Side-chain swaps in an antibody Fv modelled against a Halieaceae carrier domain

The target is a carrier domain-containing protein from Halieaceae.

Target sequence: MADYQSCLAFLCELLQKYNRKRVMINENTGLVTDLGLSSLEVMEVIEQIEDHYDISIPLNILPDVNTVADLARKIRDINS

Starting Fv, numbered sequentially along each chain: VH: EVQLVESGGGLVQPGGSLRLSCAASGFSLGFGQMHWVRQAPGKGLEWVGWIFTLIDDTDYADSVKGRFTISADTSKNTAYLQMNSLRAEDTAVYYCARLDDEFSYWGQGTLVTVSS VL: DIQMTQSPSSLSASVGDRVTITCRASQDISYSVAWYQQKPGKAPKLLIYSDGKLQSGVPSRFSGSGSGTDFTLTISSLQPEDFATYYCQQRYYLNGTFGQGTKVEIK

Computed backbone of the complex, before any changes:
């Protein structure tokens, strides 16, 4: 089960693998604007989330996802 | 319940070495970055460096780069600051801290005095 | 490294005064500033983090504002326990540099 705080903790840890800019990652961190993730890297992150939670994330929600918080909320909502 | 305890401070001559320890309790060092911050007597706070044990990554302030090394032993939940080629301007109280979004846990500090 | 420049270096104020401290970053750090209070012989205490969020247990007379490069800490009505030194810190990058500090003293 995934509540918001557990999703946030998982995402912040996962995103450290992509933290080549050495920014402080928190709920307000932008996946593209702060971390500089490419489209490929975003899809890699999505795949890891799907594997971890055993869920499918619809691609049509991705345009609404800009920050770590946005992604954490979508994961929570899918598991609710 | 979160505590950070620094130890290892003392008097050392210029050019000498000293190793500080930061023992953590109430959380695991494996989940976040640990910072070293120093404060010279009567002066402000100066960030020294950080370690992120999960990915074995570190970075340092320019003033200490090449002379200081941060490491950690997660089995002992302890971070270390190895200080080499010490200079008078390294005299300070050294804090270890967990600084992560709303988290701000600091130790009590340990004094390092570099003097002839 | 990002430089954080605090102003003023010190100020004198009376209980009840409104106190304003400013901090300027050498480059855009979005909203990512933290503010600390430090009393002699003690470790710094976090007051404000992220985009102006008040840390738990910190009185509501403390507030933070600003974005980009210019940031402000405000104490709306200074209390006796607020006489301390205050620091800003950039928290956009992990190498979080501090301002030089502002000492708030009794007038």
């Amino acid at each position: 089960m995934a509540d918001y705080q557990s999703c946030l903790a998982f995402l912040c840890e996962l995103l450290q693998k992509y933290n080549r800019k050495r920014v402080m990652i928190n709920e307000n961190t932008g996946l593209v604007t702060d971390l500089g993730l490419s489209s490929l890297e975003v899809m890699e992150v999505i795949e890891q989330i799907e594997d971890h939670y055993d869920i499918s994330i619809p691609l049509n929600i991705l345009p609404d996802v800009n920050t770590v918080a946005d992604l954490a909320r979508k994961i929570r909502d899918i598991n609710s | 319940e979160v505590q950070l305890v620094e130890s290892g401070g003392g008097l050392v001559q210029p050019g000498g070495s000293l190793r500080l320890s930061c023992a953590a309790s109430g959380f695991s060092l494996g989940f976040g970055q640990m910072h070293w911050v120093r404060q010279a007597p009567g002066k402000g706070l100066e960030w020294v460096g950080w370690i992120f044990t999960l990915i074995d990554d570190t970075d340092y302030a320019d003033s200490v780069k090449g002379r200081f090394t941060i490491s950690a032993d997660t089995s002992k939940n302890t971070a270390y600051l190895q200080m080499n080629s010490l200079r008078a301007e390294d005299t300070a109280v050294y804090y270890c801290a967990r600084l992560d979004d709303e988290f701000s846990y600091w130790g009590q500090g340990t004094l390092v005095t570099v003097s002839s | 490294d990002i430089q954080m420049t605090q102003s003023p270096s010190s100020l004198s104020a009376s209980v009840g005064d409104r106190v304003t401290i400013t901090c300027r970053a050498s480059q855009d750090i979005s909203y990512s500033v933290a503010w600390y209070q430090q009393k002699p012989g003690k470790a710094p205490k976090l007051l404000i983090y992220s985009d102006g969020k008040l840390q738990s247990g910190v009185p509501s007379r403390f507030s933070g504002s600003g974005s980009g490069t210019d940031f402000t800490l405000t104490i709306s009505s200074l209390q006796p326990e607020d006489f301390a030194t205050y620091y800003c810190q950039q928290r956009y990058y992990l190498n979080g540099t501090f301002g030089q500090g502002t000492k708030v003293e009794i007038k």

All structures and binding changes described here come from computational prediction, not from laboratory measurement.

When VH D59E + VL Y93L is introduced into the starting Fv, the first template, predicted binding is weakened. VH Asp59 in CDR-H2 lies against target Arg22 and forms a salt bridge with it, whereas Glu59 makes no lasting contact, which suggests that reach matters as well as charge. VL Leu93 in CDR-L3 touches target Val23 as the tyrosine did, but VL Tyr92 loses target Asp34. New CDR-H1 contacts with the target helix do not compensate.

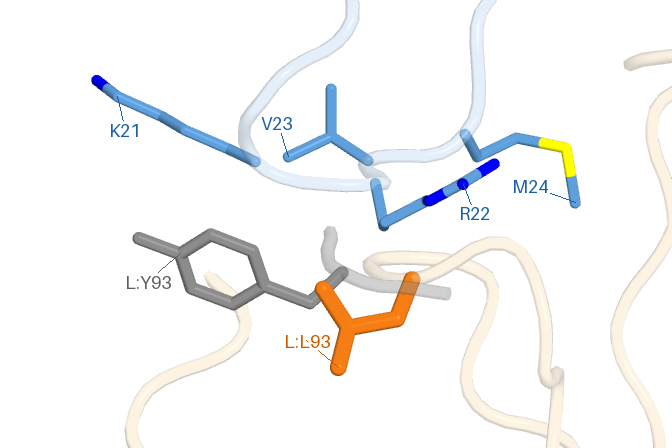
VL Y93L is shown beside target Arg22, Val23 and Met24, with the old side chain gray, the new one orange and the target blue. In every panel, a dashed line is a polar contact in that particular model; the text counts only contacts that most of the models share.

The mutant containing VH D101S + VL Y93R is predicted to bind much more loosely. In the template, VH Asp101 in CDR-H3 rests on target Asn26, close to the like-charged Glu27. Serine would relieve that repulsion, while Arg93 would put a positive charge near target Arg22. The mutant cannot be placed reliably on the target, so the cause stays open.

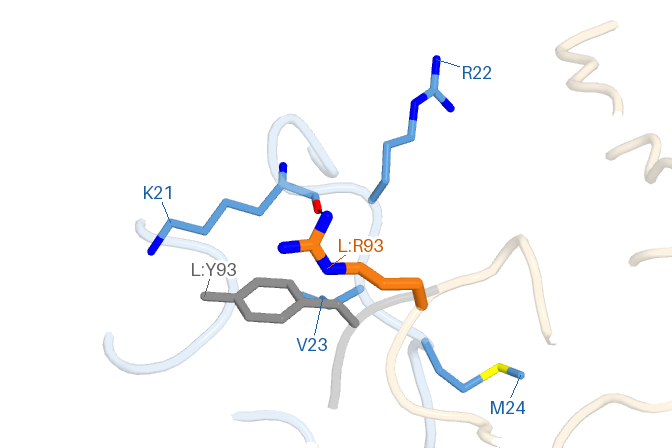
VL Y93R is shown with target Lys21, Arg22, Val23 and Met24.

The predicted effect of VH F52N + VL Y93I + VL G96A on binding is favorable. VH Phe52 in CDR-H2 only leans on target Gln16, whereas the smaller, polar Asn52 hydrogen-bonds to its backbone. VH Leu54 moves from target Glu13 to Gln16, and VH Ile55 reaches Lys17. VL Ile93 grazes target Arg22 to Met24, and VL Ala96 adds a faint contact with Met24. The hydrogen bond is a plausible source of the gain, though the swaps are not separated. This mutant becomes the template.

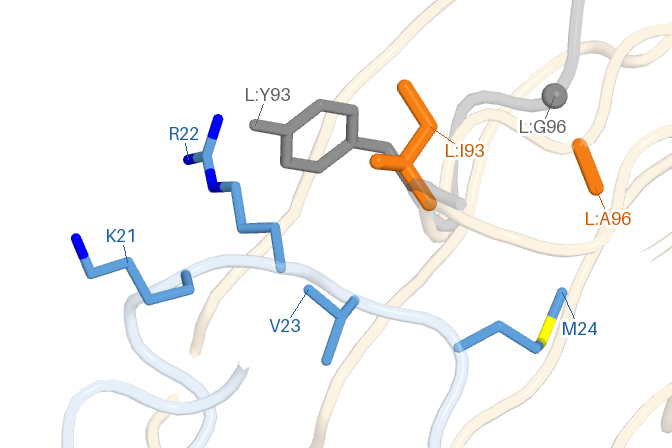
VL Y93I + G96A is shown with target Arg22, Val23 and Met24.

With VH Q33P introduced, modelled binding is improved. VH Gln33 in CDR-H1 only brushes target Gln16 and Met24, while Pro33 sits firmly against Gln16. The compact ring probably fits the helix surface better and may also stiffen the binder loop. The swap is carried forward.

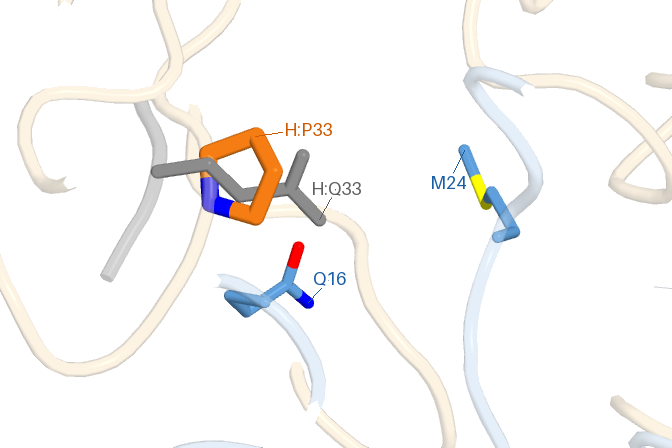
VH Q33P is shown with target Gln16 and Met24.

The mutant with VH H35L + VL I93E is expected to bind more loosely. VH Leu35 gains a marginal contact with target Met24 that the histidine lacked, and VL Glu93 skims the same three residues as the isoleucine, without a salt bridge to target Arg22. These contacts do not explain the loss, and the template stays.

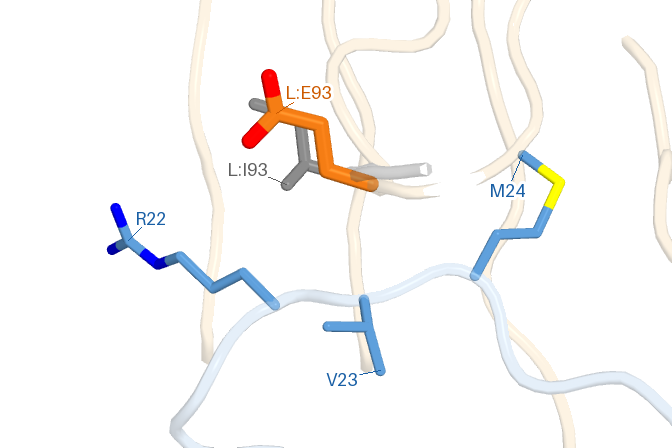
VL I93E is shown with target Arg22, Val23 and Met24.

For VH F31N + G32N, the computed effect on binding is favorable. In CDR-H1, Asn31 keeps the contact that Phe31 made with target Glu13, and Asn32 lightly touches Glu13 and Gln16 where glycine had no stable contact. Small amides may suit this polar helix face better than an aromatic ring, although no new hydrogen bond appears. Both swaps join the template.

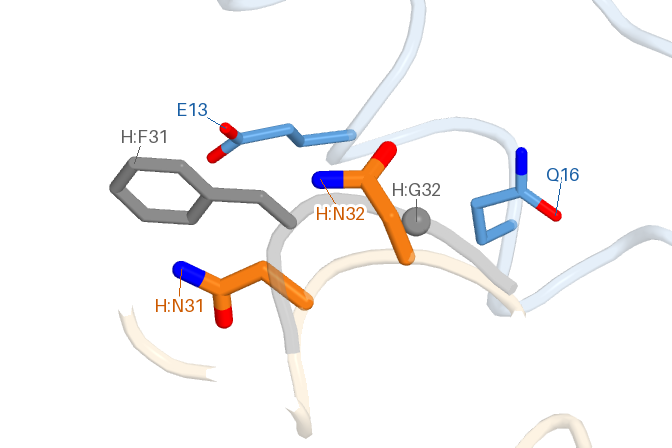
VH F31N + G32N is shown with target Glu13 and Gln16.

When VH L99D + VL Y92H is introduced, predicted binding is greatly weakened. In the template, VH Leu99 in CDR-H3 lies at the edge of target Met24, and VL Tyr92 forms a backbone hydrogen bond with Met24 and another hydrogen bond with Asp34. Aspartate would bring charge to a hydrophobic spot, and histidine may be too short for Asp34. With no dependable model of the complex, both explanations remain conjecture.

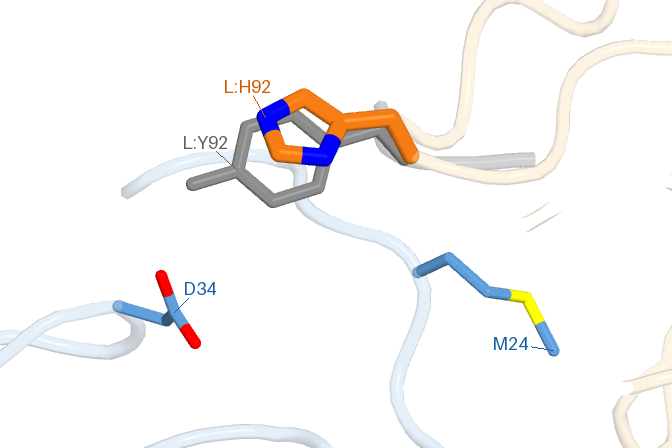
VL Y92H is shown with target Met24 and Asp34.

The mutant carrying VH L54Q + VH L99W + VL R91Y is predicted to bind far more loosely. VH Gln54 hydrogen-bonds to the backbone of target Glu13 and still touches Gln16, but gives up the leucine's contact with Lys17. VH Trp99 presses on target Met24, as does VL Tyr91, which also reaches Asn26. VL Tyr92, however, loses both its hydrogen bonds, perhaps because the two new rings crowd Met24.

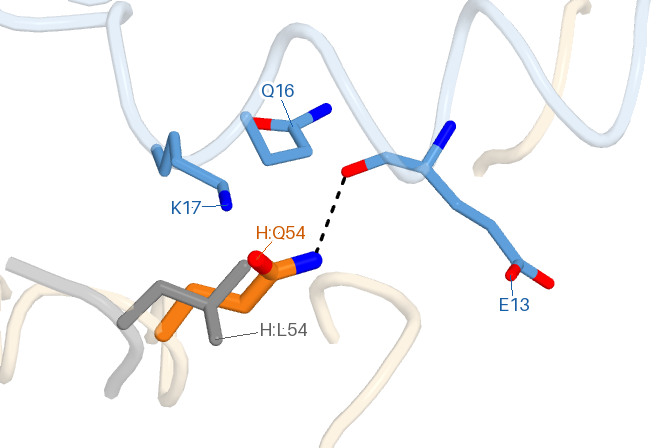
VH L54Q is shown with target Glu13, Gln16 and Lys17.

The modelled effect of VH L99V + VL R91Y + VL L94I is strongly unfavorable. VH Val99 meets target Met24 more fully than leucine did, VL Tyr91 adds a backbone hydrogen bond with Asn26, and VL Ile94 retains the contacts of Leu94 with Arg22, Val23 and Met24. The added contacts leave the drop unexplained. Like the previous mutant, this one replaces both VL Arg91 and VH Leu99, so either may matter.

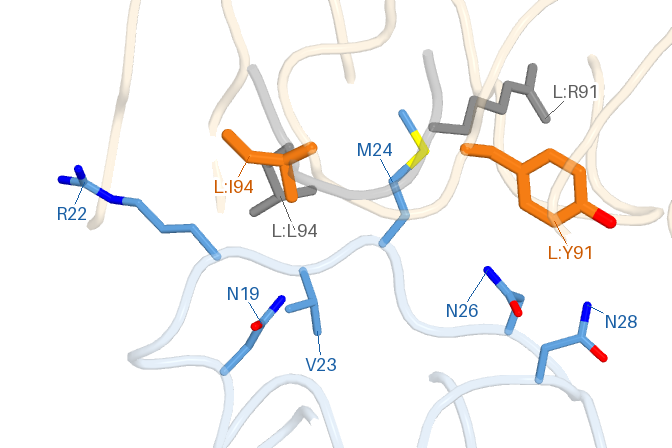
VL L94I + R91Y is shown with target Arg22, Val23, Met24 and Asn26.

With VH N52W in the template, predicted binding is sharply weakened. Tryptophan lies on target Gln16 but lacks the asparagine's hydrogen bond to its backbone. VH Asn31 loses target Glu13, and VH Pro33 and Leu54 lose Gln16. The bulky ring appears to hold its neighbors off the helix, consistent with the earlier gain when Phe52 was replaced.

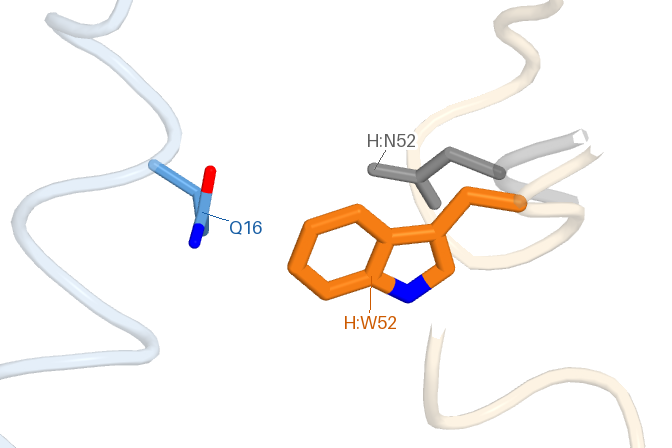
VH N52W is shown with target Gln16, the old binder superimposed on the new pose.

The VL L94P mutant is expected to bind much more loosely. VL Leu94 covers target Arg22, Val23 and Met24 and forms a backbone-to-backbone hydrogen bond with Arg22. Proline has no amide hydrogen to donate and restricts the backbone, so it probably disrupts this pairing, although the mutant yields no trustworthy pose to confirm it.

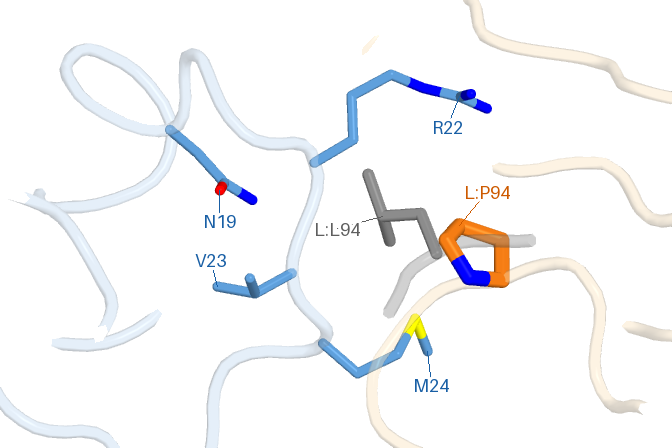
VL L94P is shown with target Asn19, Arg22, Val23 and Met24.

VH T58Q has essentially no computed effect on binding. Threonine and glutamine at this CDR-H2 position make the same backbone hydrogen bond to target Arg22, so the side chain seems to contribute little. The template keeps Thr58.

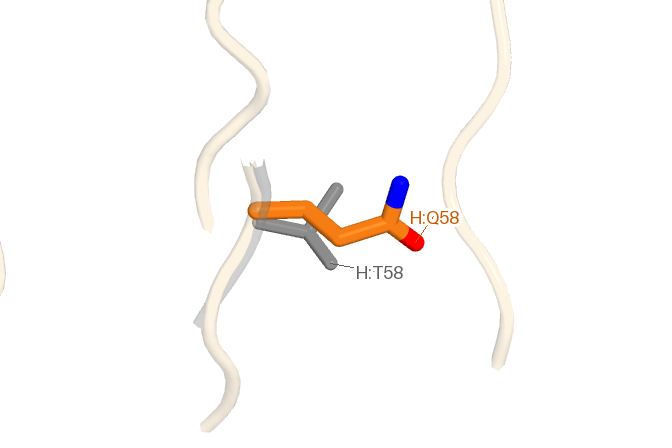
VH T58Q is shown alone, with no target residue near enough to draw.

When VH N31G + VH N52T + VL L94F is introduced, modelled binding is greatly weakened. The Fv shifts on the target. VH Gly31 forms a backbone hydrogen bond with target Glu13, and VH Thr52 touches Glu13 instead of bonding to Gln16. VL Phe94 leaves the Arg22 to Met24 stretch for Gln16 and Lys17, and VH Thr58 loses its bond to Arg22. Losing the helix and loop anchors together is the likely cause.

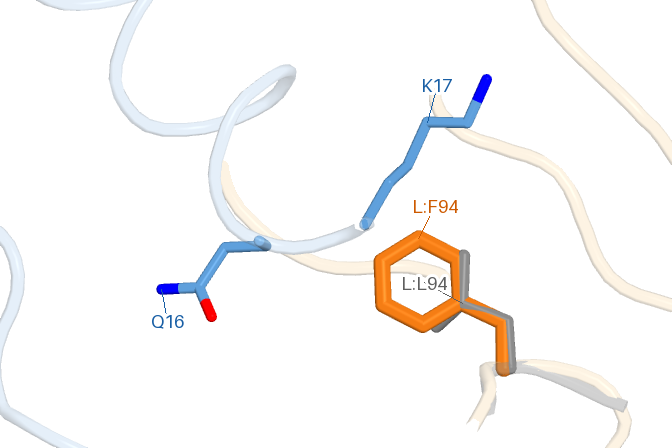
VL L94F is shown with target Gln16 and Lys17, the old binder superimposed on the new pose.

The mutant containing VH D57G is predicted to bind far more loosely. VH Asp57 forms a salt bridge with target Arg22, which glycine hardly reaches. The VH Thr58 hydrogen bond and Asp59 salt bridge to Arg22 also disappear, as does the VH Asn52 bond to the Gln16 backbone, and a few new contacts elsewhere do not make up for them. Asp57 thus appears to organize CDR-H2 around the arginine.

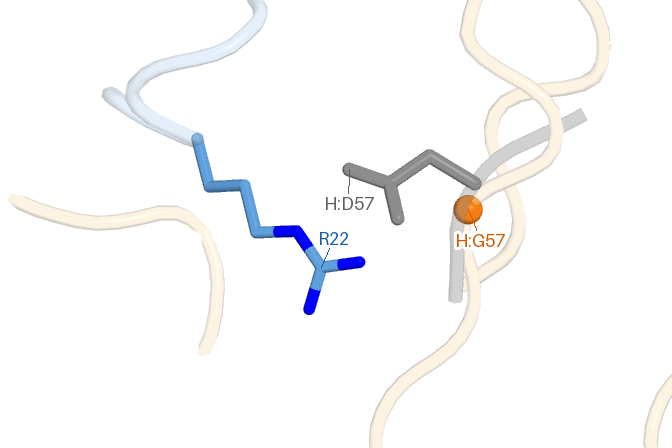
VH D57G is shown with target Arg22.

The predicted effect of VH T58V + VL S50N + VL I93V on binding is about neutral. VH Val58 keeps the backbone bond to target Arg22, and VL Val93 makes the same light contacts as isoleucine. In CDR-L2, VL Asn50 trades the serine's hydrogen bond with target Asn28 for one with Asn26. VL Tyr92 loses its bond to target Asp34 with no evident net cost. The template is unchanged.

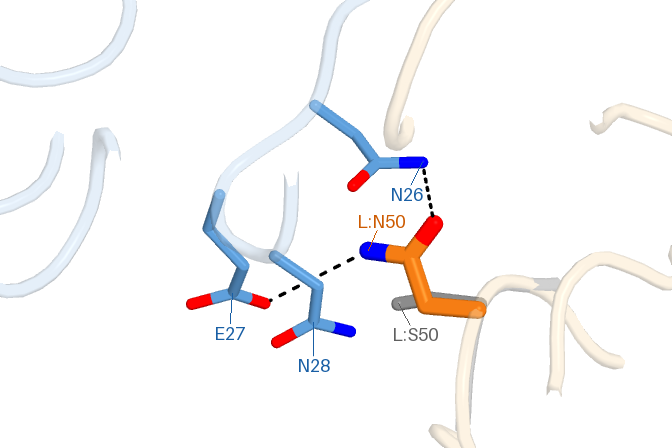
VL S50N is shown with target Asn26, Glu27 and Asn28.

The best design carries VH F31N + G32N + Q33P + F52N and VL Y93I + G96A. Its interface is modelled with confidence, and it is predicted to bind far better than the starting Fv.

Final Fv: VH: EVQLVESGGGLVQPGGSLRLSCAASGFSLGNNPMHWVRQAPGKGLEWVGWINTLIDDTDYADSVKGRFTISADTSKNTAYLQMNSLRAEDTAVYYCARLDDEFSYWGQGTLVTVSS VL: DIQMTQSPSSLSASVGDRVTITCRASQDISYSVAWYQQKPGKAPKLLIYSDGKLQSGVPSRFSGSGSGTDFTLTISSLQPEDFATYYCQQRYILNATFGQGTKVEIK

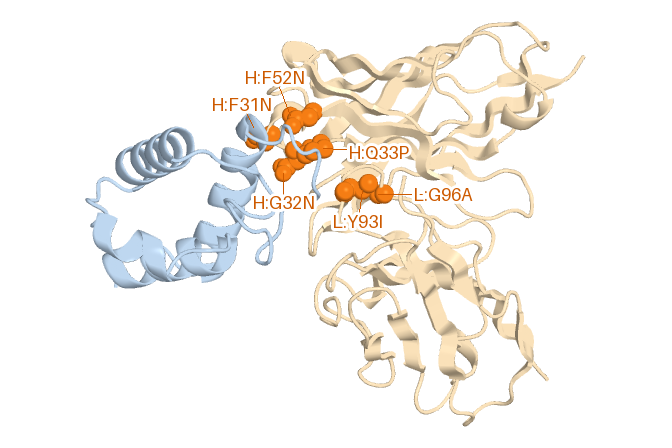
The final complex is shown with the target pale blue, the Fv pale orange and the side chains that differ from the start as orange spheres.

The predictions favor a binder that holds two parts of this target. On the helix bearing Glu13, Gln16 and Lys17, they favor compact residues, with asparagine at VH 31 and 32, proline at VH 33 and a backbone-bonding asparagine at VH 52, flanked by the aliphatic VH Leu54 and Ile55. On the following loop, they favor VH Asp57, Asp59 and Trp50 around target Arg22, with VL Leu94 and Tyr92 pairing backbone to backbone with Arg22 and Met24. VH 58 accepts varied side chains, VL 50 appears to accept serine or asparagine, and VL 93 isoleucine or valine. The clearest things to avoid are a bulky ring at VH 52, proline at VL 94 and loss of the VH 57 aspartate. Charge at VL 93 and replacement of VL Arg91 or VH Leu99 also look unfavorable, but only on the evidence of combined swaps.